Mutating a minibinder against ZapA

The target was the cell division protein ZapA from Pseudomonadota.

Target sequence: MVELPIGKSLYKITCETSEKEKLLYLAAKLNKRVNELSLSLKNADEKTLLVIAALTLEEELEHNDISEQEDEEKLNEQDMYDAVSENMENIADTIEKLIVKIQNY

Starting binder sequence: SIVDEIVTALAQLATLMQVMPDPEAELELFRQTVRRLAKYLSVKDLREVVEGFKRIFEGHDSEFIKKAIEILEEVLKEKN

The predicted pose of the binder on its target:
Amino acid sequence: MVELPIGKSLYKITCETSEKEKLLYLAAKLNKRVNELSLSLKNADEKTLLVIAALTLEEELEHNDISEQEDEEKLNEQDMYDAVSENMENIADTIEKLIVKIQNY
Amino acid sequence: SIVDEIVTALAQLATLMQVMPDPEAELELFRQTVRRLAKYLSVKDLREVVEGFKRIFEGHDSEFIKKAIEILEEVLKEKN
Repeated sequence: MVELPIGKSLYKITCETSEKEKLLYLAAKLNKRVNELSLSLKNADEKTLLVIAALTLEEELEHNDISEQEDEEKLNEQDMYDAVSENMENIADTIEKLIVKIQNY
Repeated sequence: SIVDEIVTALAQLATLMQVMPDPEAELELFRQTVRRLAKYLSVKDLREVVEGFKRIFEGHDSEFIKKAIEILEEVLKEKN
């Protein structure tokens, strides 16, 4: 089992232990799309953001724009750490914003 | 609630920290984050954060998560 940080949630997914790091990397990439969408769609809830992200991915697959090089892109350990670290920075920013909210009460 | 948002953010952070190559460095960063939060939270709210964090990981404890819980309890004790 792995918990996937996406948006403001942790999504629990059953998986093999060997798949955990890859799933966290994929979740970090998906979360980047979700965060970008939330800036464009300021009042959309998380379910809606996830649906739109999925539709965008389906559109990209239909055009074959991502099938050539990225399907064969070799996931290396450093690329995975970089994606996870970026997601951690976004979470740290969220924590700072929550501290500001607390200070204003 | 703000407490629930804090619990979720800390849980998200700890989950990701588990896969990083230097767990001791990550635990120190977690400690610094918790101490910073504790400066702005009441003892009651901090206690709710600790209990919520533990509830999220109930039954799926890793060594990293166990140490993260110890950090949370330590900071709560210091504030009290």

Every structure here, and every gain, loss or tie, was computed rather than measured.

Step 1 was E5S+L13Y, in the binder's first helix, where E5 lay against target L98 and L13 against target M88. Predicted affinity came back flat, so the starting design remained the running best. S5 still met L98, and Y13 reached beyond M88 to target I91 and I95, while binder I6 lost target L98. The ring's wider reach brought no net benefit in this pairing.

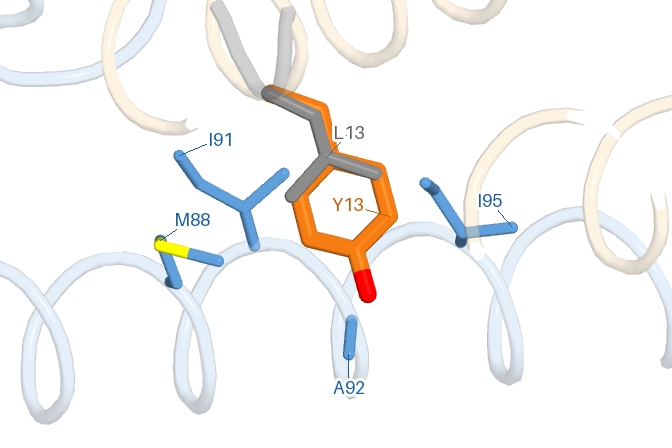
L13Y, with the old side chain in gray, the new one in orange, and target M88, I91, A92 and I95 in blue. Here and below, any dashes link polar atoms that lie close in one sampled model; the text goes by what most predictions agree on, which may be fewer bonds.

Step 2 tried T8N+Q18E in the same helix. T8 grazed target K8 and S9, and Q18 had no regular partner. The predicted result was essentially no change in binding, and neither mutation was kept. N8 stayed marginal, while E18 formed a salt bridge with target K20. Such charge pairs may add little when water competes for both partners.

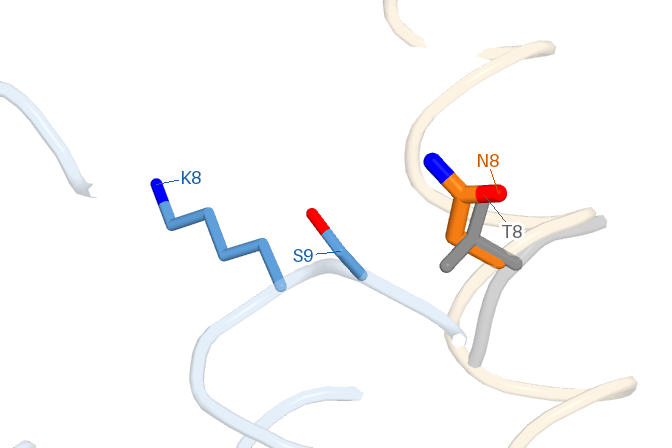
T8N beside target K8 and S9.

Step 3 was I6V+I56Y. Binder I6 rested on target L98, and I56, in the third helix, brushed target L10 and K12. In a word, the prediction was neutral, and the running best stood. The shorter V6 nearly let go of L98 as Y56 settled on target L10, so a loss and a gain may have cancelled.

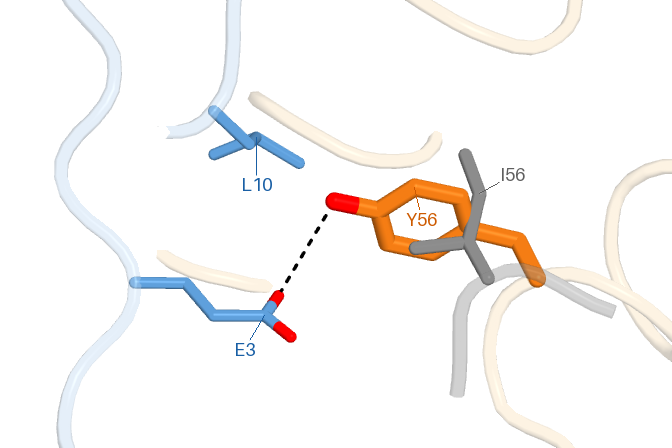
I56Y with target E3 and L10.

Step 4 introduced L37K+L41M. L37, in the binder's second helix, lay on target I95 and I99, and L41, in the following loop, on target I102. Predicted affinity went sharply down, and the pair was dropped. The variant could not be reliably placed on the target. Burying a lysine's charge against two isoleucines was a plausible cause, though neither mutation was tested alone.

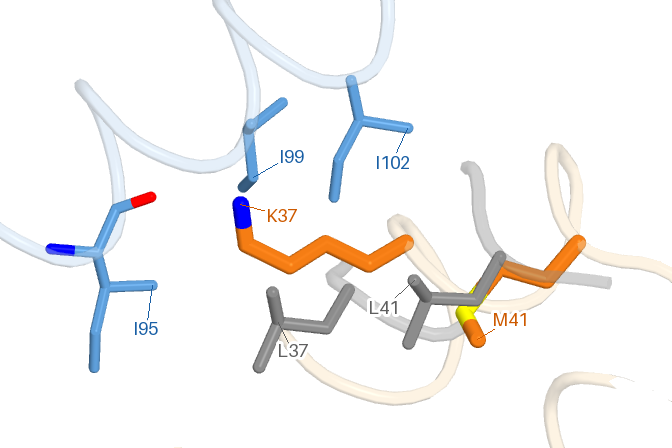
L37K+L41M overlaid on the earlier design's pose, with target I95, I99 and I102.

Step 5 was E5Y+L16D. Binder E5 touched target L98, and L16, further along the first helix, sat among target P5, V84, N87 and M88. Taking on this pair meant a predicted loss of binding, so it was discarded. Y5 kept L98, while D16 hydrogen-bonded to N87 but lost P5. One hydrogen bond probably could not repay the cost of stripping water from a carboxylate in this largely nonpolar pocket.

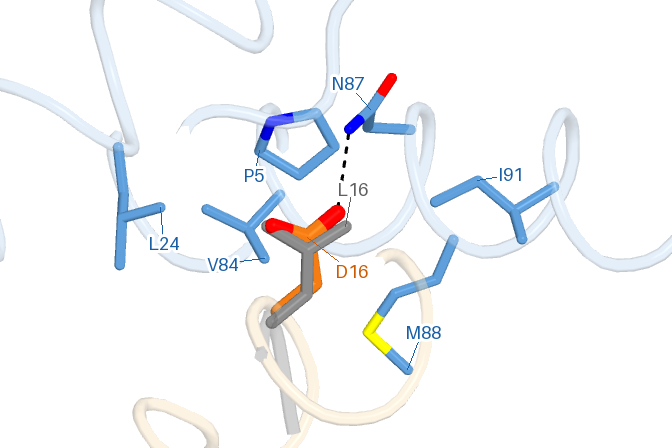
L16D among target P5, L24, V84, N87, M88 and I91.

Step 6 tried L10R+L41F. Binder L10 skimmed target I95, and L41 leaned on target I102. The computed verdict was far worse, and the starting design stayed. No dependable bound structure emerged to explain why. Arginine might have disturbed the binder's own core, or position 41, now changed in two poor variants, might have needed leucine's shape.

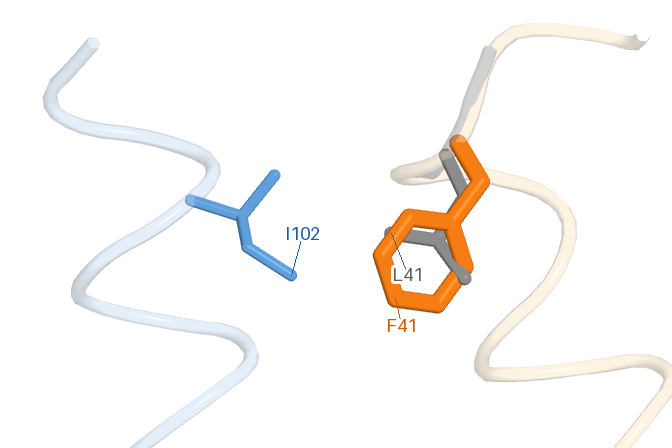
L41F overlaid on the earlier design's pose, beside target I102.

Step 7 was T15S, at a first-helix position that rested against target E3. Predicted affinity went up, and this became the running best. S15 hydrogen-bonded to the backbone of E3 and touched target P5, while binder Y40 gained a hydrogen bond to target Q103. Removing threonine's methyl group probably let the hydroxyl approach the target's strand more closely.

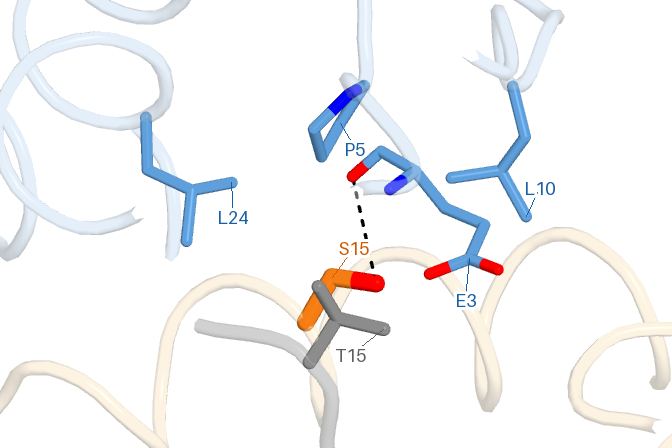
T15S with target E3, P5, L10 and L24.

Step 8 introduced R35E+H60D. R35, in the second helix, had no lasting target contact, and H60, in a binder loop, hydrogen-bonded to target E3. The predicted result was a large improvement in binding, and both mutations joined the running best. D60 formed a salt bridge with target K20 despite lying near the negative E3, and binder E58 gained a backbone hydrogen bond to target K12. These links may have anchored the loop, although E35, still without a partner, could have helped through overall charge.

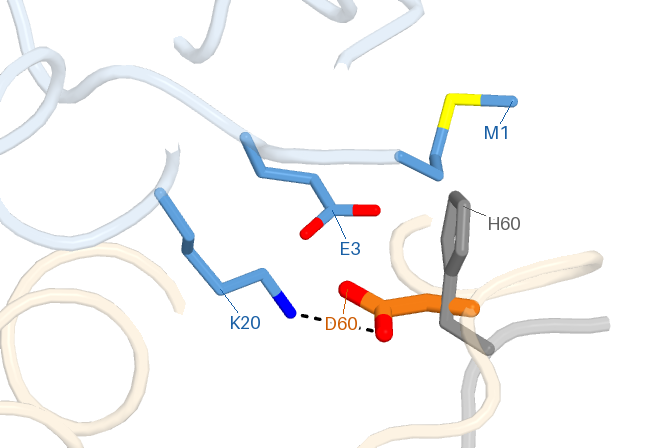
H60D with target M1, E3 and K20.

Step 9 was L13Y+D60M. Binder L13 touched target M88, and D60 paired with target K20. In short, the prediction was far worse, and neither was retained. Y13 spread across target M88, I91, A92 and I95, but M60 made only glancing contacts, and both the salt bridge and binder E58's bond to target K12 vanished. Since L13Y had been tolerated in step 1, losing the aspartate was the likelier cause.

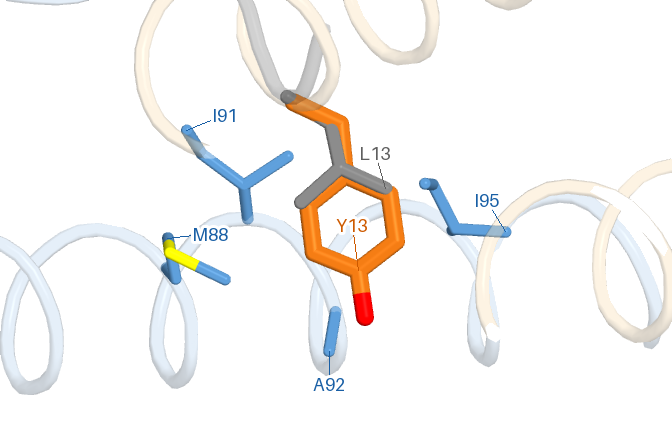
L13Y against target M88, I91, A92 and I95.

Step 10 tried A11L+M17Q in the first helix, where A11 only just reached target L10 and M17 lightly touched target M88. Predicted affinity fell, leaving the running best unchanged. Both new residues met those partners more fully, but binder S15 lost target P5 and binder I56 lost target L10. The bulkier leucine may have crowded its neighbors, or polar glutamine may have suited M88 poorly.

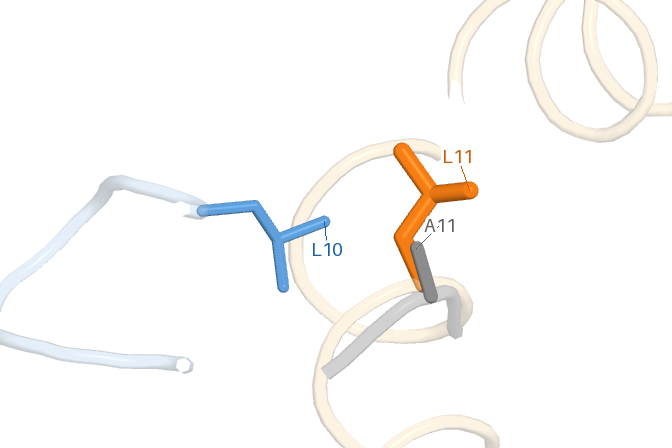
A11L beside target L10.

Step 11 was A9H+L10V. Binder A9 sat on target I95, which binder L10 merely brushed. With these mutations, binding was expected to stay about the same, and they were left behind. H9 added target I91 and T94, and V10 remained peripheral. Elsewhere, binder L37 lost target I95 and binder Y40 lost its bond to target Q103, perhaps offsetting the gains.

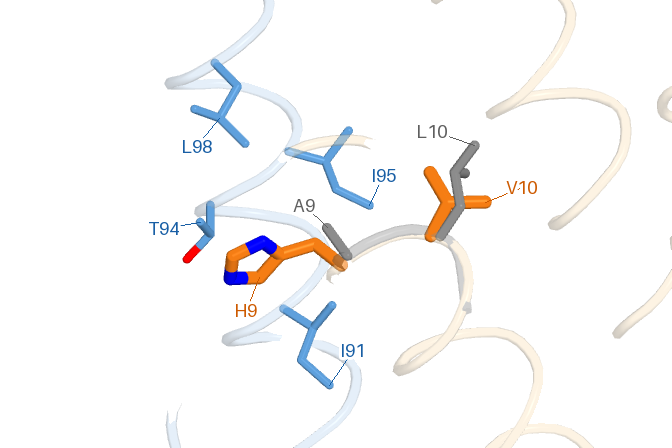
A9H+L10V with target I91, T94, I95 and L98.

Step 12 introduced L16F+R55W. L16 occupied the pocket of target P5, V84, N87 and M88, while R55, in the third helix, grazed target K12. The one-word prediction was better, and the pair entered the running best. F16 kept leucine's partners and added target L24, A28 and I91, whereas W55 still hardly met K12. Fuller filling of the nonpolar pocket was the likely reason, though F16 was never tested separately.

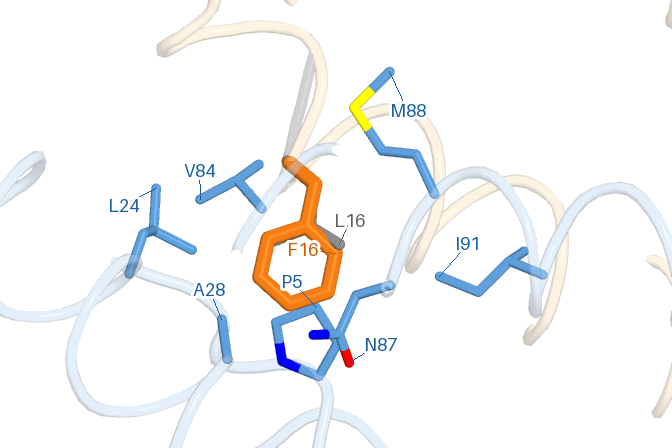
L16F among target P5, L24, A28, V84, N87, M88 and I91.

Step 13 was M20L, in the loop after the binder's first helix, where methionine lay against target Y81, V84 and M88. Predicted affinity held level, and methionine stayed. Leucine touched the same residues, suggesting that this patch accepted either nonpolar side chain.

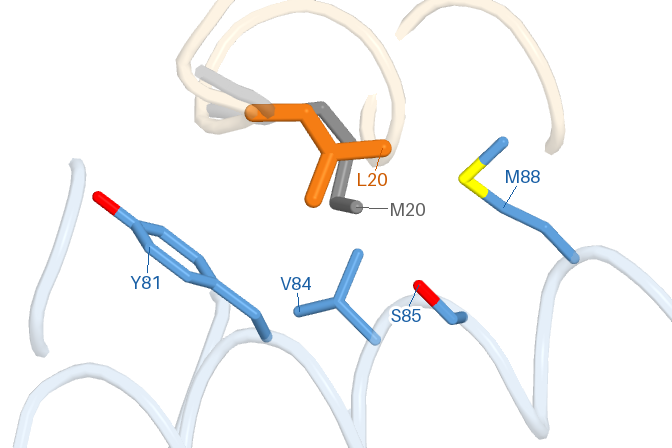
M20L with target Y81, V84, S85 and M88.

Step 14 tried A11L+E58D. Binder A11 by now rested on target L10, and loop residue E58 had its backbone hydrogen bond to target K12. The modelled result was weaker binding, and the pair was set aside. L11 held target L10, but D58 lost the hydrogen bond, and binder I56 lost target L10, as in step 10. That repetition suggested crowding by leucine, although the altered loop could also have contributed.

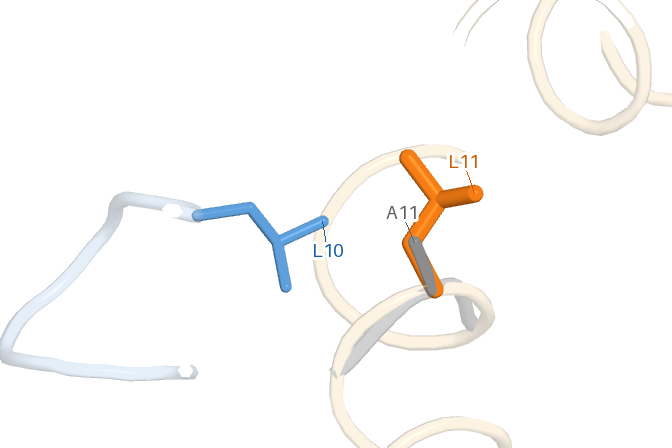
A11L next to target L10.

Step 15 was A11M+D60Y. Binder A11 touched target L10, while D60 lay against target M1 and E3 and paired with target K20. Summed up, the prediction was much worse, and the running best stood. M11 kept its partner, and Y60 met target V2 and E3 without a salt bridge. Binder Q12 and S15 lost their hydrogen bonds to the backbone of target S9 and E3, respectively. Added bulk and lost charge probably loosened the hold on the target's strands.

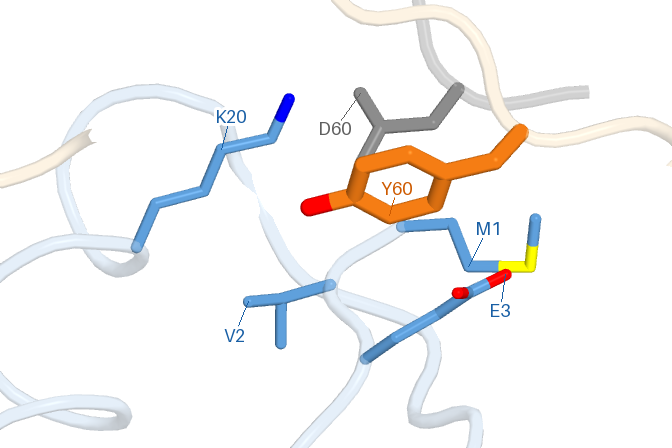
D60Y with target M1, V2, E3 and K20.

Step 16 introduced Y40W in the second helix, where tyrosine contacted target I99, I102 and Q103 and hydrogen-bonded to Q103. Predicted affinity was about flat, so tyrosine stayed. W40 kept I102 and Q103 but lost I99 and the hydrogen bond, suggesting that the bond was dispensable when a large ring covered this patch.

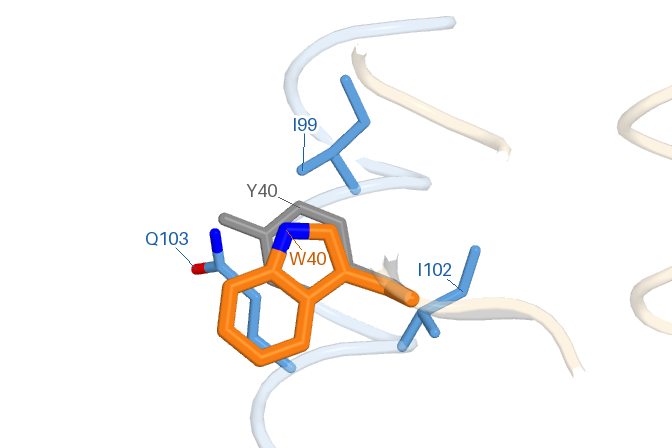
Y40W with target I99, I102 and Q103.

The best design overall came from step 12. It carried T15S+L16F+R35E+R55W+H60D and was predicted to bind far better than the start.

Final binder sequence: SIVDEIVTALAQLASFMQVMPDPEAELELFRQTVERLAKYLSVKDLREVVEGFKWIFEGDDSEFIKKAIEILEEVLKEKN

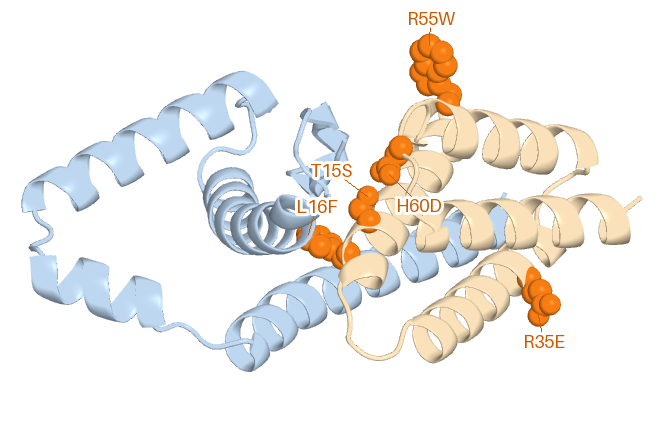
The final complex, with the target in pale blue, the binder in pale orange and side chains that differ from the start as orange spheres.

The predictions favored a binder that laid nonpolar side chains along the target's helix from Y81 to I102. On the binder, that meant an aromatic ring in the pocket at 16, methionine or leucine at 20, leucine at 37, and tyrosine or tryptophan at 40. Near the target's strands they favored polar links: binder Q12 and a small S15 bonded to the target backbone, E58 held to target K12 by a backbone hydrogen bond, and aspartate at 60 paired with target K20. They disfavored variants with charge at binder positions 10, 16 or 37, bulk at 11, or replacements for L41, E58 or D60, although each of those warnings came from paired mutations. Extra contacts from larger residues at 9, 13 or 56 brought no predicted gain in the combinations tried.